# Nanobody variants against a polymerase nucleotidyl transferase domain

The surface this nanobody covers combines a cluster of aspartates, set in strands and a loop, with nonpolar side chains from nearby helices, loops and a strand. It belongs to the target, a polymerase nucleotidyl transferase domain-containing protein from Gammaproteobacteria. All structures and binding outcomes here are predicted rather than measured.

Target sequence: MNETNDSNISISPREHAIVRDILKKYIAQYDVWAFGSRVKGPHKPYSDLDLVVMSNQPLEIGVYSDLVDAFTESDLPWKVDIVDWSTTSATFRDIILQRRCLIQKGNEPISKVDLK

Starting nanobody (VHH, 125 residues): DVQLVESGGGLVQPGGSLRLSCAASGFTISEYTMGWFRQAPGKEREFIGAIRWGTGSTYYAISERGRFTISRDNSKNTLYLQMNSLRPEDTAVYYCAAQRYPYTSVRHSLLYDYWGQGTLVTVSS

Computed backbone of the complex, before any changes:
Amino acid sequence: MNETNDSNISISPREHAIVRDILKKYIAQYDVWAFGSRVKGPHKPYSDLDLVVMSNQPLEIGVYSDLVDAFTESDLPWKVDIVDWSTTSATFRDIILQRRCLIQKGNEPISKVDLK
Amino acid sequence: DVQLVESGGGLVQPGGSLRLSCAASGFTISEYTMGWFRQAPGKEREFIGAIRWGTGSTYYAISERGRFTISRDNSKNTLYLQMNSLRPEDTAVYYCAAQRYPYTSVRHSLLYDYWGQGTLVTVSS
Repeated sequence: MNETNDSNISISPREHAIVRDILKKYIAQYDVWAFGSRVKGPHKPYSDLDLVVMSNQPLEIGVYSDLVDAFTESDLPWKVDIVDWSTTSATFRDIILQRRCLIQKGNEPISKVDLK
Repeated sequence: DVQLVESGGGLVQPGGSLRLSCAASGFTISEYTMGWFRQAPGKEREFIGAIRWGTGSTYYAISERGRFTISRDNSKNTLYLQMNSLRPEDTAVYYCAAQRYPYTSVRHSLLYDYWGQGTLVTVSS
């Protein structure tokens, strides 16, 4: 709640609303962070939005596929790239943790996610 | 023992075409997400595109804008990259890679577990 800050992600308010609505519809239970060039900079107008889903086990194919399809069919002018946290290496996690912005707080209690 | 071997690189003129191959052994490529990356001298490794396991749906980096096509031949266990309308800035070593866990981002190189040695493509007149 307090950690969601629209001004820290280089996307418009309208684009943010589209992203938020899709995340809520398909994966409301998960914390989701933005990272990459739209958070750390610099980015190009067509740069992907990088999102990481704070999963503690690999996402189910149906969930992942529905989420990707929803973003593909959306009005967003750039692509959304979805990273499954549970499948990342320690090195990749370090990159994400350097600079990130919470875009969704998960609506389920306690999902213990190993940050390191 | 898992192995990926790229081939088909070489010298090509601007505007030309080239098809790269990636022969896989030790695993069945249709069961994995396969990706193509490239690295020009002094630059970071750059994602080109990927073909997902099973259905074979493809995803391409926006920078190539339809010039490149990824395909696979499951009977030969071989991944292909068809490159058209080549430009000098396409000069790089091209790598194929395989991703063990397919339900994640396809464009980050650190999410790929197996890599080939690379094949050099030089685009110049």

Residues are numbered sequentially along each chain, not by an antibody scheme. Each trial makes one swap in the baseline, the best design up to that point, and is compared with it.

## Trial 1: Y to L at position 101

Y101, in the binder's CDR3 loop, rests against T87 in a target helix. With leucine here, the binder is likely looser than the baseline, which stays unchanged. The variant has no reliably modelled placement on the target. A branched side chain may cover T87 less well than a flat ring.

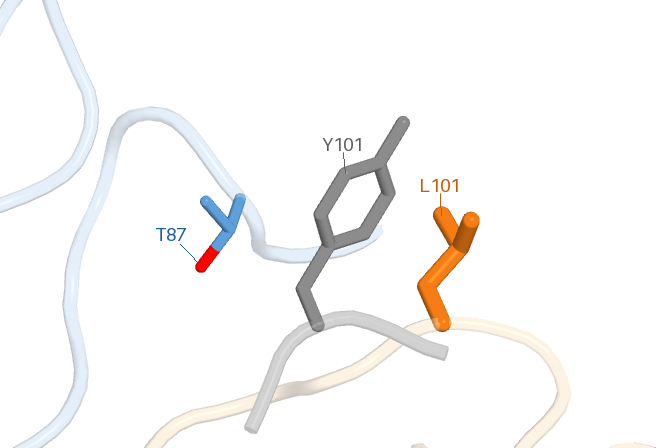
Y to L at position 101, with the old side chain in gray, the new one in orange and target T87 in blue. Here and below, any dashes link polar atoms that lie close in one sampled model; the description keeps to bonds found in a majority of the models.

## Trial 2: R to A at position 107

R107 in CDR3 forms salt bridges with target D48, D50 and D81. According to the model, alanine likely diminishes binding greatly, and the swap is dropped. No dependable complex emerges, probably because a methyl group offers neither the reach nor the charge to pair with the aspartates.

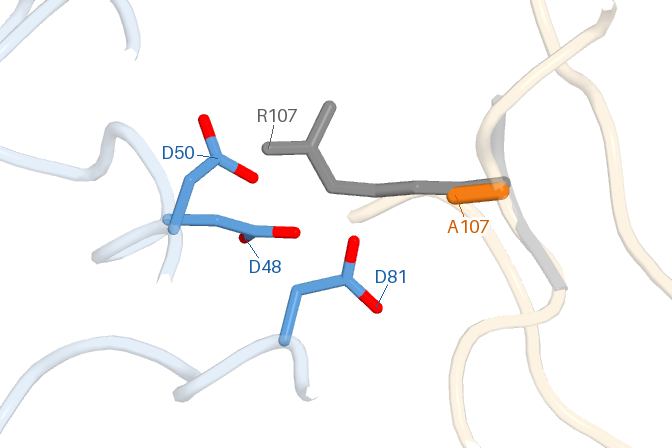
R to A at position 107, laid onto the baseline's pose beside target D48, D50 and D81.

## Trial 3: S to I at position 105

S105 in CDR3 lies along a target strand, hydrogen bonding to D81, pairing backbone to backbone with I82 and touching V83. Once isoleucine is in place, the binder is predicted to hold far more loosely, so serine stays. The binding arrangement becomes uncertain. Isoleucine has no hydroxyl, and its bulk may push the backbones apart.

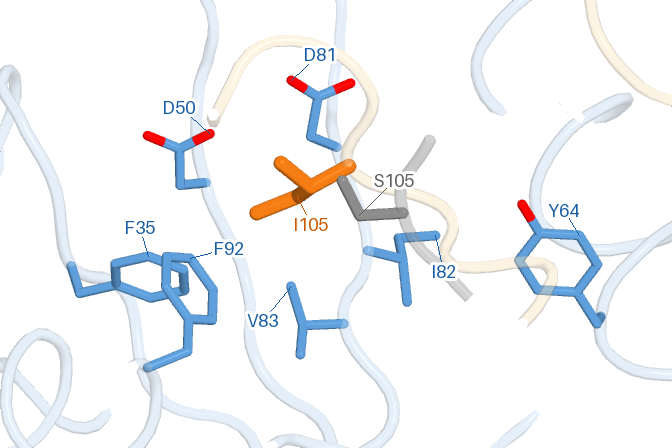
S to I at position 105, with target residues including D81, I82 and V83.

## Trial 4: R to K at position 107

Lysine replaces the arginine that pairs with target D48, D50 and D81. Predicted binding improves, and K107 joins the baseline. Lysine keeps the salt bridges to D48 and D50 but only leans against D81, while binder H108 loses its hydrogen bond to D50. These losses do not explain the gain, though a slimmer cation may fit the acidic cluster more easily.

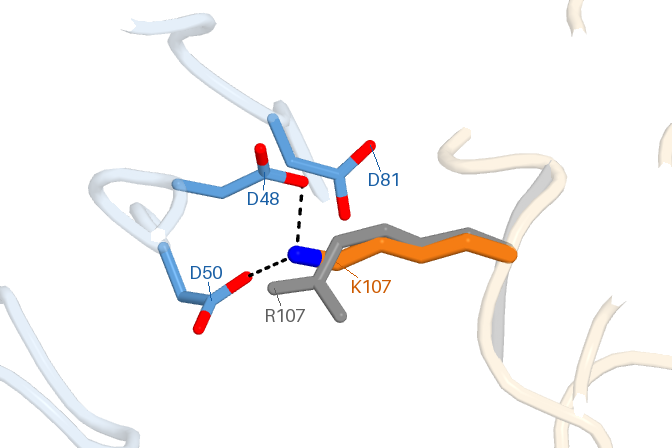
R to K at position 107, beside target D48, D50 and D81.

## Trial 5: L to T at position 111

L111 in CDR3 touches target V83, T88 and F92. The complex with threonine here is likely about as tight as the baseline's, and leucine is retained. T111 reaches only F92, and binder framework residue I62 loses contact with target Y46. This position apparently tolerates a smaller, uncharged side chain.

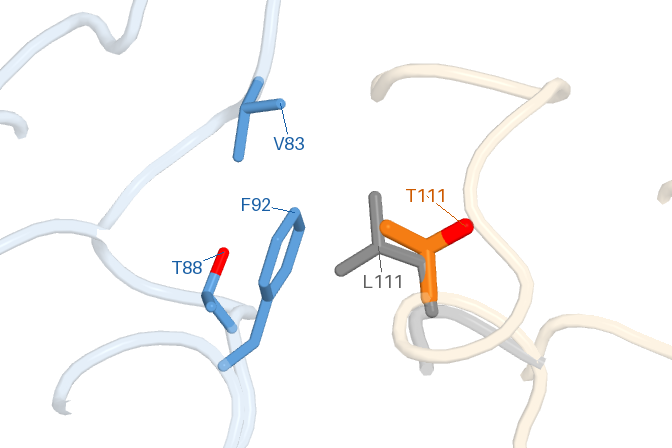
L to T at position 111, beside target V83, T88 and F92.

## Trial 6: K to H at position 107

Binder K107 forms salt bridges with target D48 and D50. After the swap to histidine, predicted affinity is much lower, so lysine stays. The model cannot place the variant with confidence. Histidine is shorter and mostly neutral at physiological pH, which probably makes it a poor partner for these carboxylates.

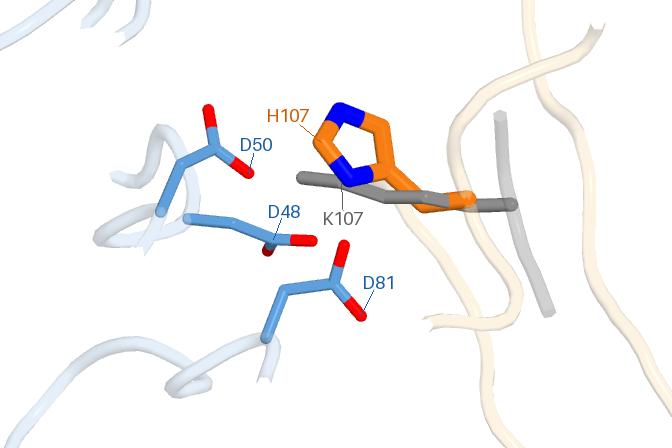
K to H at position 107, beside target D48, D50 and D81.

## Trial 7: S to H at position 105

Histidine replaces the serine that hydrogen bonds to target D81 and the I82 backbone. The resulting binder is likely far looser than the baseline and is set aside. Its contacts cannot be read reliably. Histidine can form hydrogen bonds yet fares poorly, as isoleucine does, which suggests that space is limited here.

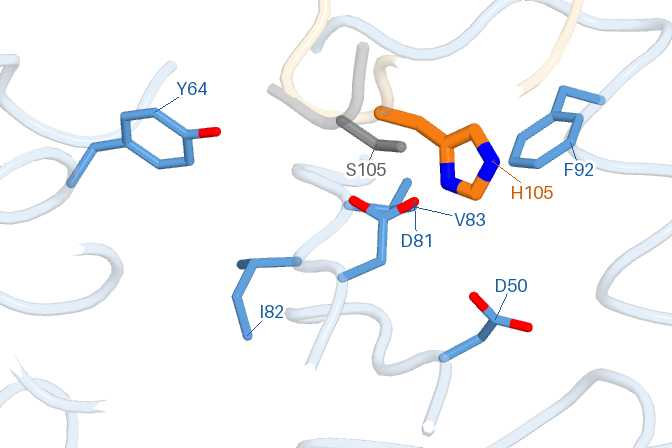
S to H at position 105, with target residues including Y64, D81, I82 and V83.

## Trial 8: K to L at position 107

Besides its salt bridges, binder K107 lies against target D48 and D81. From what the model says, leucine likely weakens binding sharply, and the baseline stands. No clear binding mode is found. Leucine offers a hydrocarbon surface without charge, so packing alone seems insufficient among the aspartates.

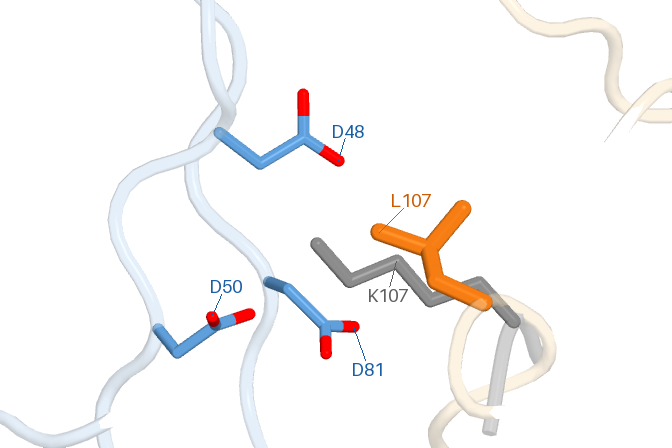
K to L at position 107, beside target D48, D50 and D81.

## Trial 9: L to D at position 111

Binder L111 covers target V83, T88 and F92. Once aspartate takes its place, the binder is expected to bind much more loosely, and the swap is discarded. The complex is not confidently modelled. A plausible cause is the cost of stripping water from a carboxylate against a largely nonpolar patch.

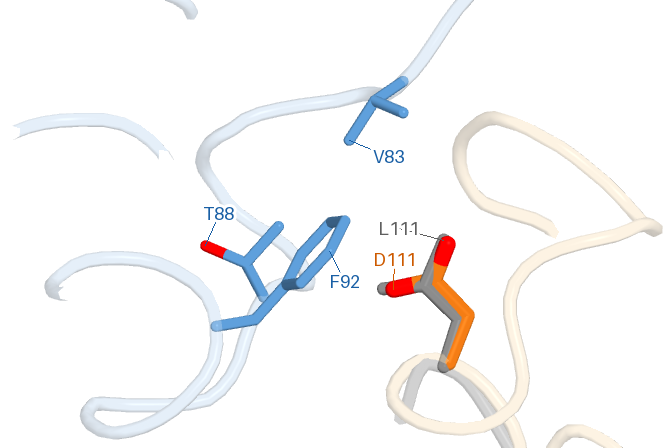
L to D at position 111, laid onto the baseline's pose beside target V83, T88 and F92.

## Trial 10: L to R at position 111

The same leucine, against target V83, T88 and F92, now becomes arginine. Computed binding worsens greatly, so L111 remains. The variant finds no convincing position on the target. Arginine's length may contribute, but with threonine tolerated and aspartate not, the simplest reading is that this patch disfavors charge of either sign.

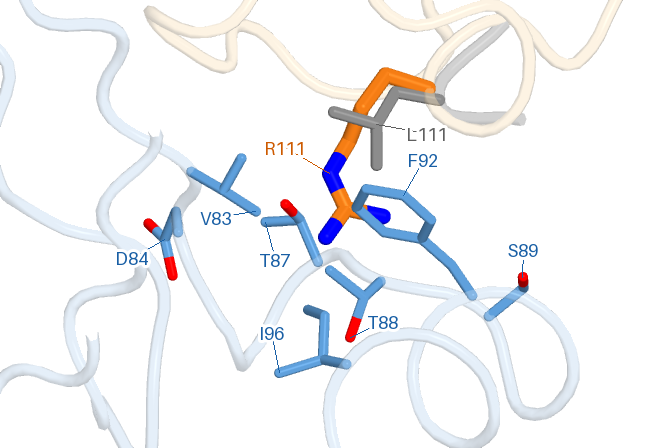
L to R at position 111, laid onto the baseline's pose, with target residues including V83, T88 and F92.

## Trial 11: K to T at position 107

Threonine replaces the lysine paired with target D48 and D50. This complex is likely far looser than the baseline's, and lysine is kept. There is no trustworthy structure to inspect. A short, neutral polar group apparently cannot stand in for a long cation, consistent with the alanine, histidine and leucine results.

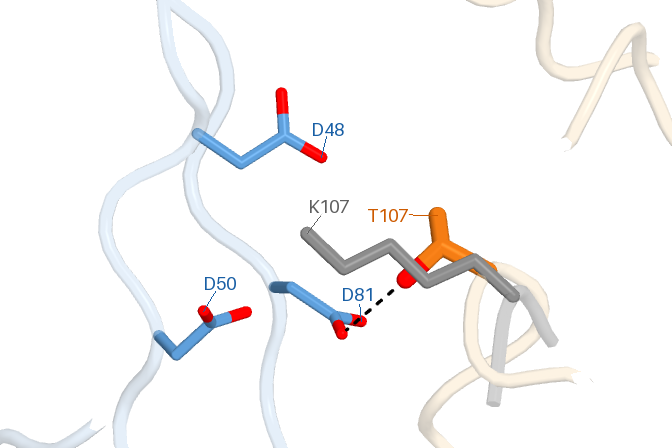
K to T at position 107, beside target D48, D50 and D81.

## Trial 12: Y to H at position 101

Binder Y101 lies against target T87. After the swap to histidine, predicted affinity is about the same, and the baseline keeps tyrosine. H101 still touches T87. Binder T104 now also touches and hydrogen bonds to T87, while binder I62 leaves target Y46. A smaller aromatic ring seems able to do tyrosine's job.

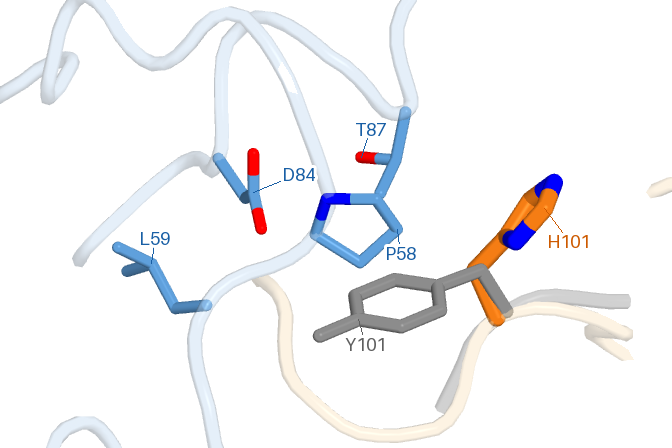
Y to H at position 101, beside target P58, L59, D84 and T87.

## Trial 13: H to F at position 108

H108 in CDR3 hydrogen bonds to target D81 and touches F92. The model indicates that phenylalanine likely enhances binding greatly, and F108 enters the baseline. The new ring gives up the hydrogen bond and nestles against target F35, V83 and F92. Elsewhere, binder I62 loses contact with target Y46. The ring's aromatic and aliphatic neighbors probably reward burial of a nonpolar surface more than histidine's polar bond is worth.

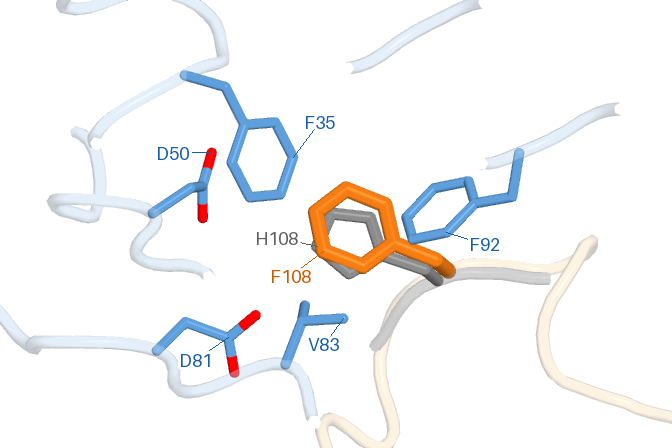
H to F at position 108, beside target F35, D50, D81, V83 and F92.

## Trial 14: Y to R at position 101

Arginine replaces the tyrosine resting on target T87. With this swap in place, the binder is predicted to bind far more loosely, so tyrosine stays. The model settles on no firm arrangement. A flexible, charged chain may be a poor substitute for the aromatic face that tyrosine and histidine share.

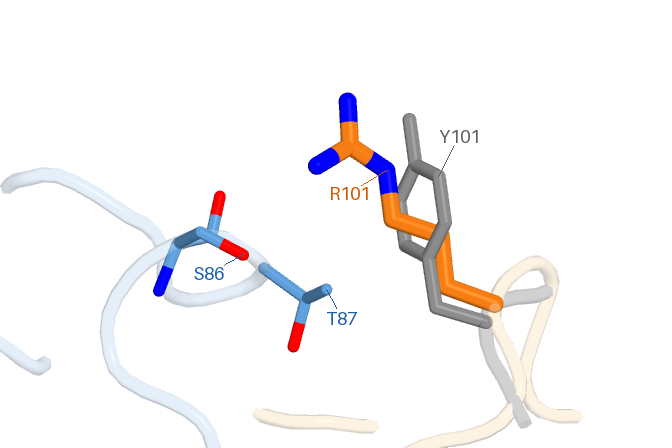
Y to R at position 101, laid onto the baseline's pose beside target S86 and T87.

## Trial 15: I to F at position 29

I29, in the binder's CDR1, makes no consistent contact with the target. When it becomes phenylalanine, predicted binding improves, and F29 is carried forward. F29 has no lasting target contact either, and W53 in CDR2 stops touching target I61. The contacts do not explain the gain, though the larger side chain might help support the binder's loops from within.

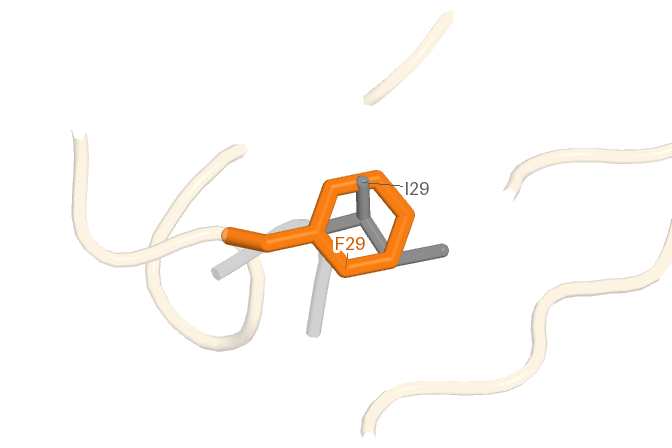
I to F at position 29, with no target residue close enough to be drawn.

## Trial 16: F to L at position 108

Binder F108 sits among target F35, V83 and F92. The complex bearing leucine here is likely much looser than the baseline's, so phenylalanine stays. The variant's placement is too uncertain to assign contacts. Since both leucine and histidine trail phenylalanine, the site seems to favor a side chain that is at once aromatic and nonpolar.

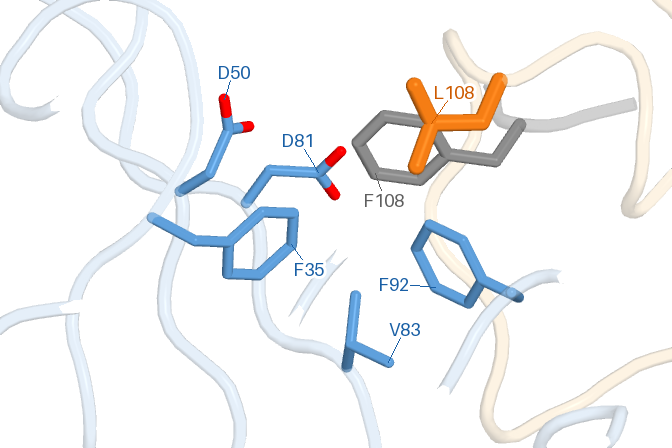
F to L at position 108, beside target F35, D50, D81, V83 and F92.

## Trial 17: Y to M at position 103

Y103 in CDR3 leans on the target's helical residues I61 and Y64. After the swap to methionine, computed affinity is essentially unchanged, and the baseline keeps tyrosine. M103 touches the same residues, suggesting that nonpolar contact matters more here than the ring or its hydroxyl.

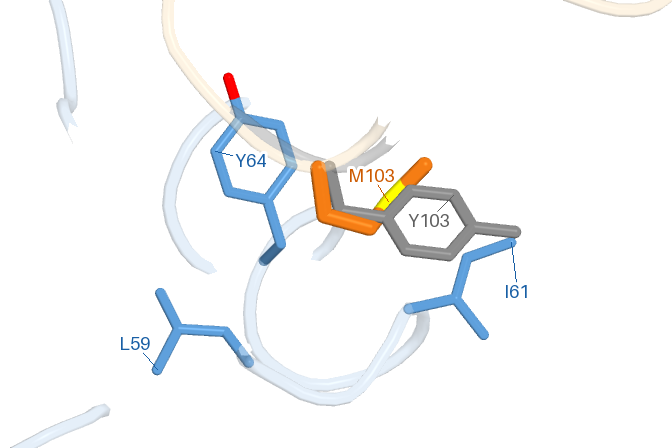
Y to M at position 103, beside target L59, I61 and Y64.

## The final design

The best design is the variant from trial 15, which carries I to F at position 29, R to K at position 107 and H to F at position 108. It is predicted to bind far better than the start, and its interface is modelled with moderate confidence.

Final sequence: DVQLVESGGGLVQPGGSLRLSCAASGFTFSEYTMGWFRQAPGKEREFIGAIRWGTGSTYYAISERGRFTISRDNSKNTLYLQMNSLRPEDTAVYYCAAQRYPYTSVKFSLLYDYWGQGTLVTVSS

CDR3 supplies most of that interface. Outside it, CDR2 residue R52 hydrogen bonds to target Y64, and CDR2 residue Y59 touches target K79. The contact between binder I62 and target Y46, which comes and goes across variants, is present in the final model.

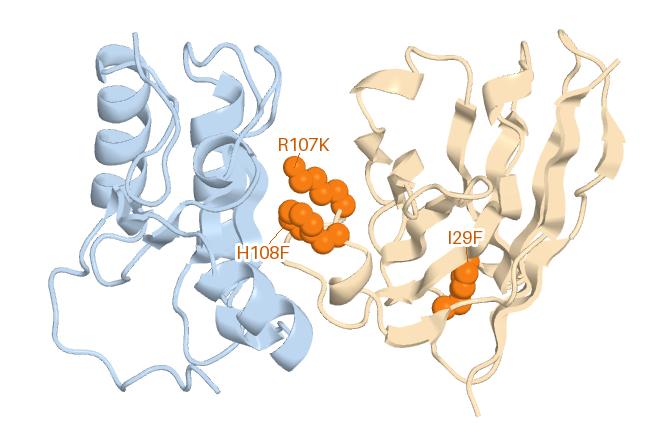
The whole final complex, with the target in pale blue, the binder in pale orange and side chains that differ from the start as orange spheres.

## What this target wants from a binder

The predictions favor a CDR3 that serves the acidic cluster and the nonpolar patch side by side. At binder position 107 they favor a long, positive side chain facing target D48 and D50, with lysine ahead of arginine. At position 108 they favor phenylalanine against target F35, V83 and F92. Position 105 does best with the small serine, which joins binder T104 in hydrogen bonding along the target strand from D81 to D84.

The flanking binder positions allow more choice: tyrosine or histidine at 101, tyrosine or methionine at 103, and leucine or threonine at 111. Away from the interface, phenylalanine is preferred to isoleucine at 29.

The predictions argue against bulk at 105, short or neutral side chains at 107, leucine or histidine at 108, either charge at 111, and leucine or arginine in place of the ring at 101.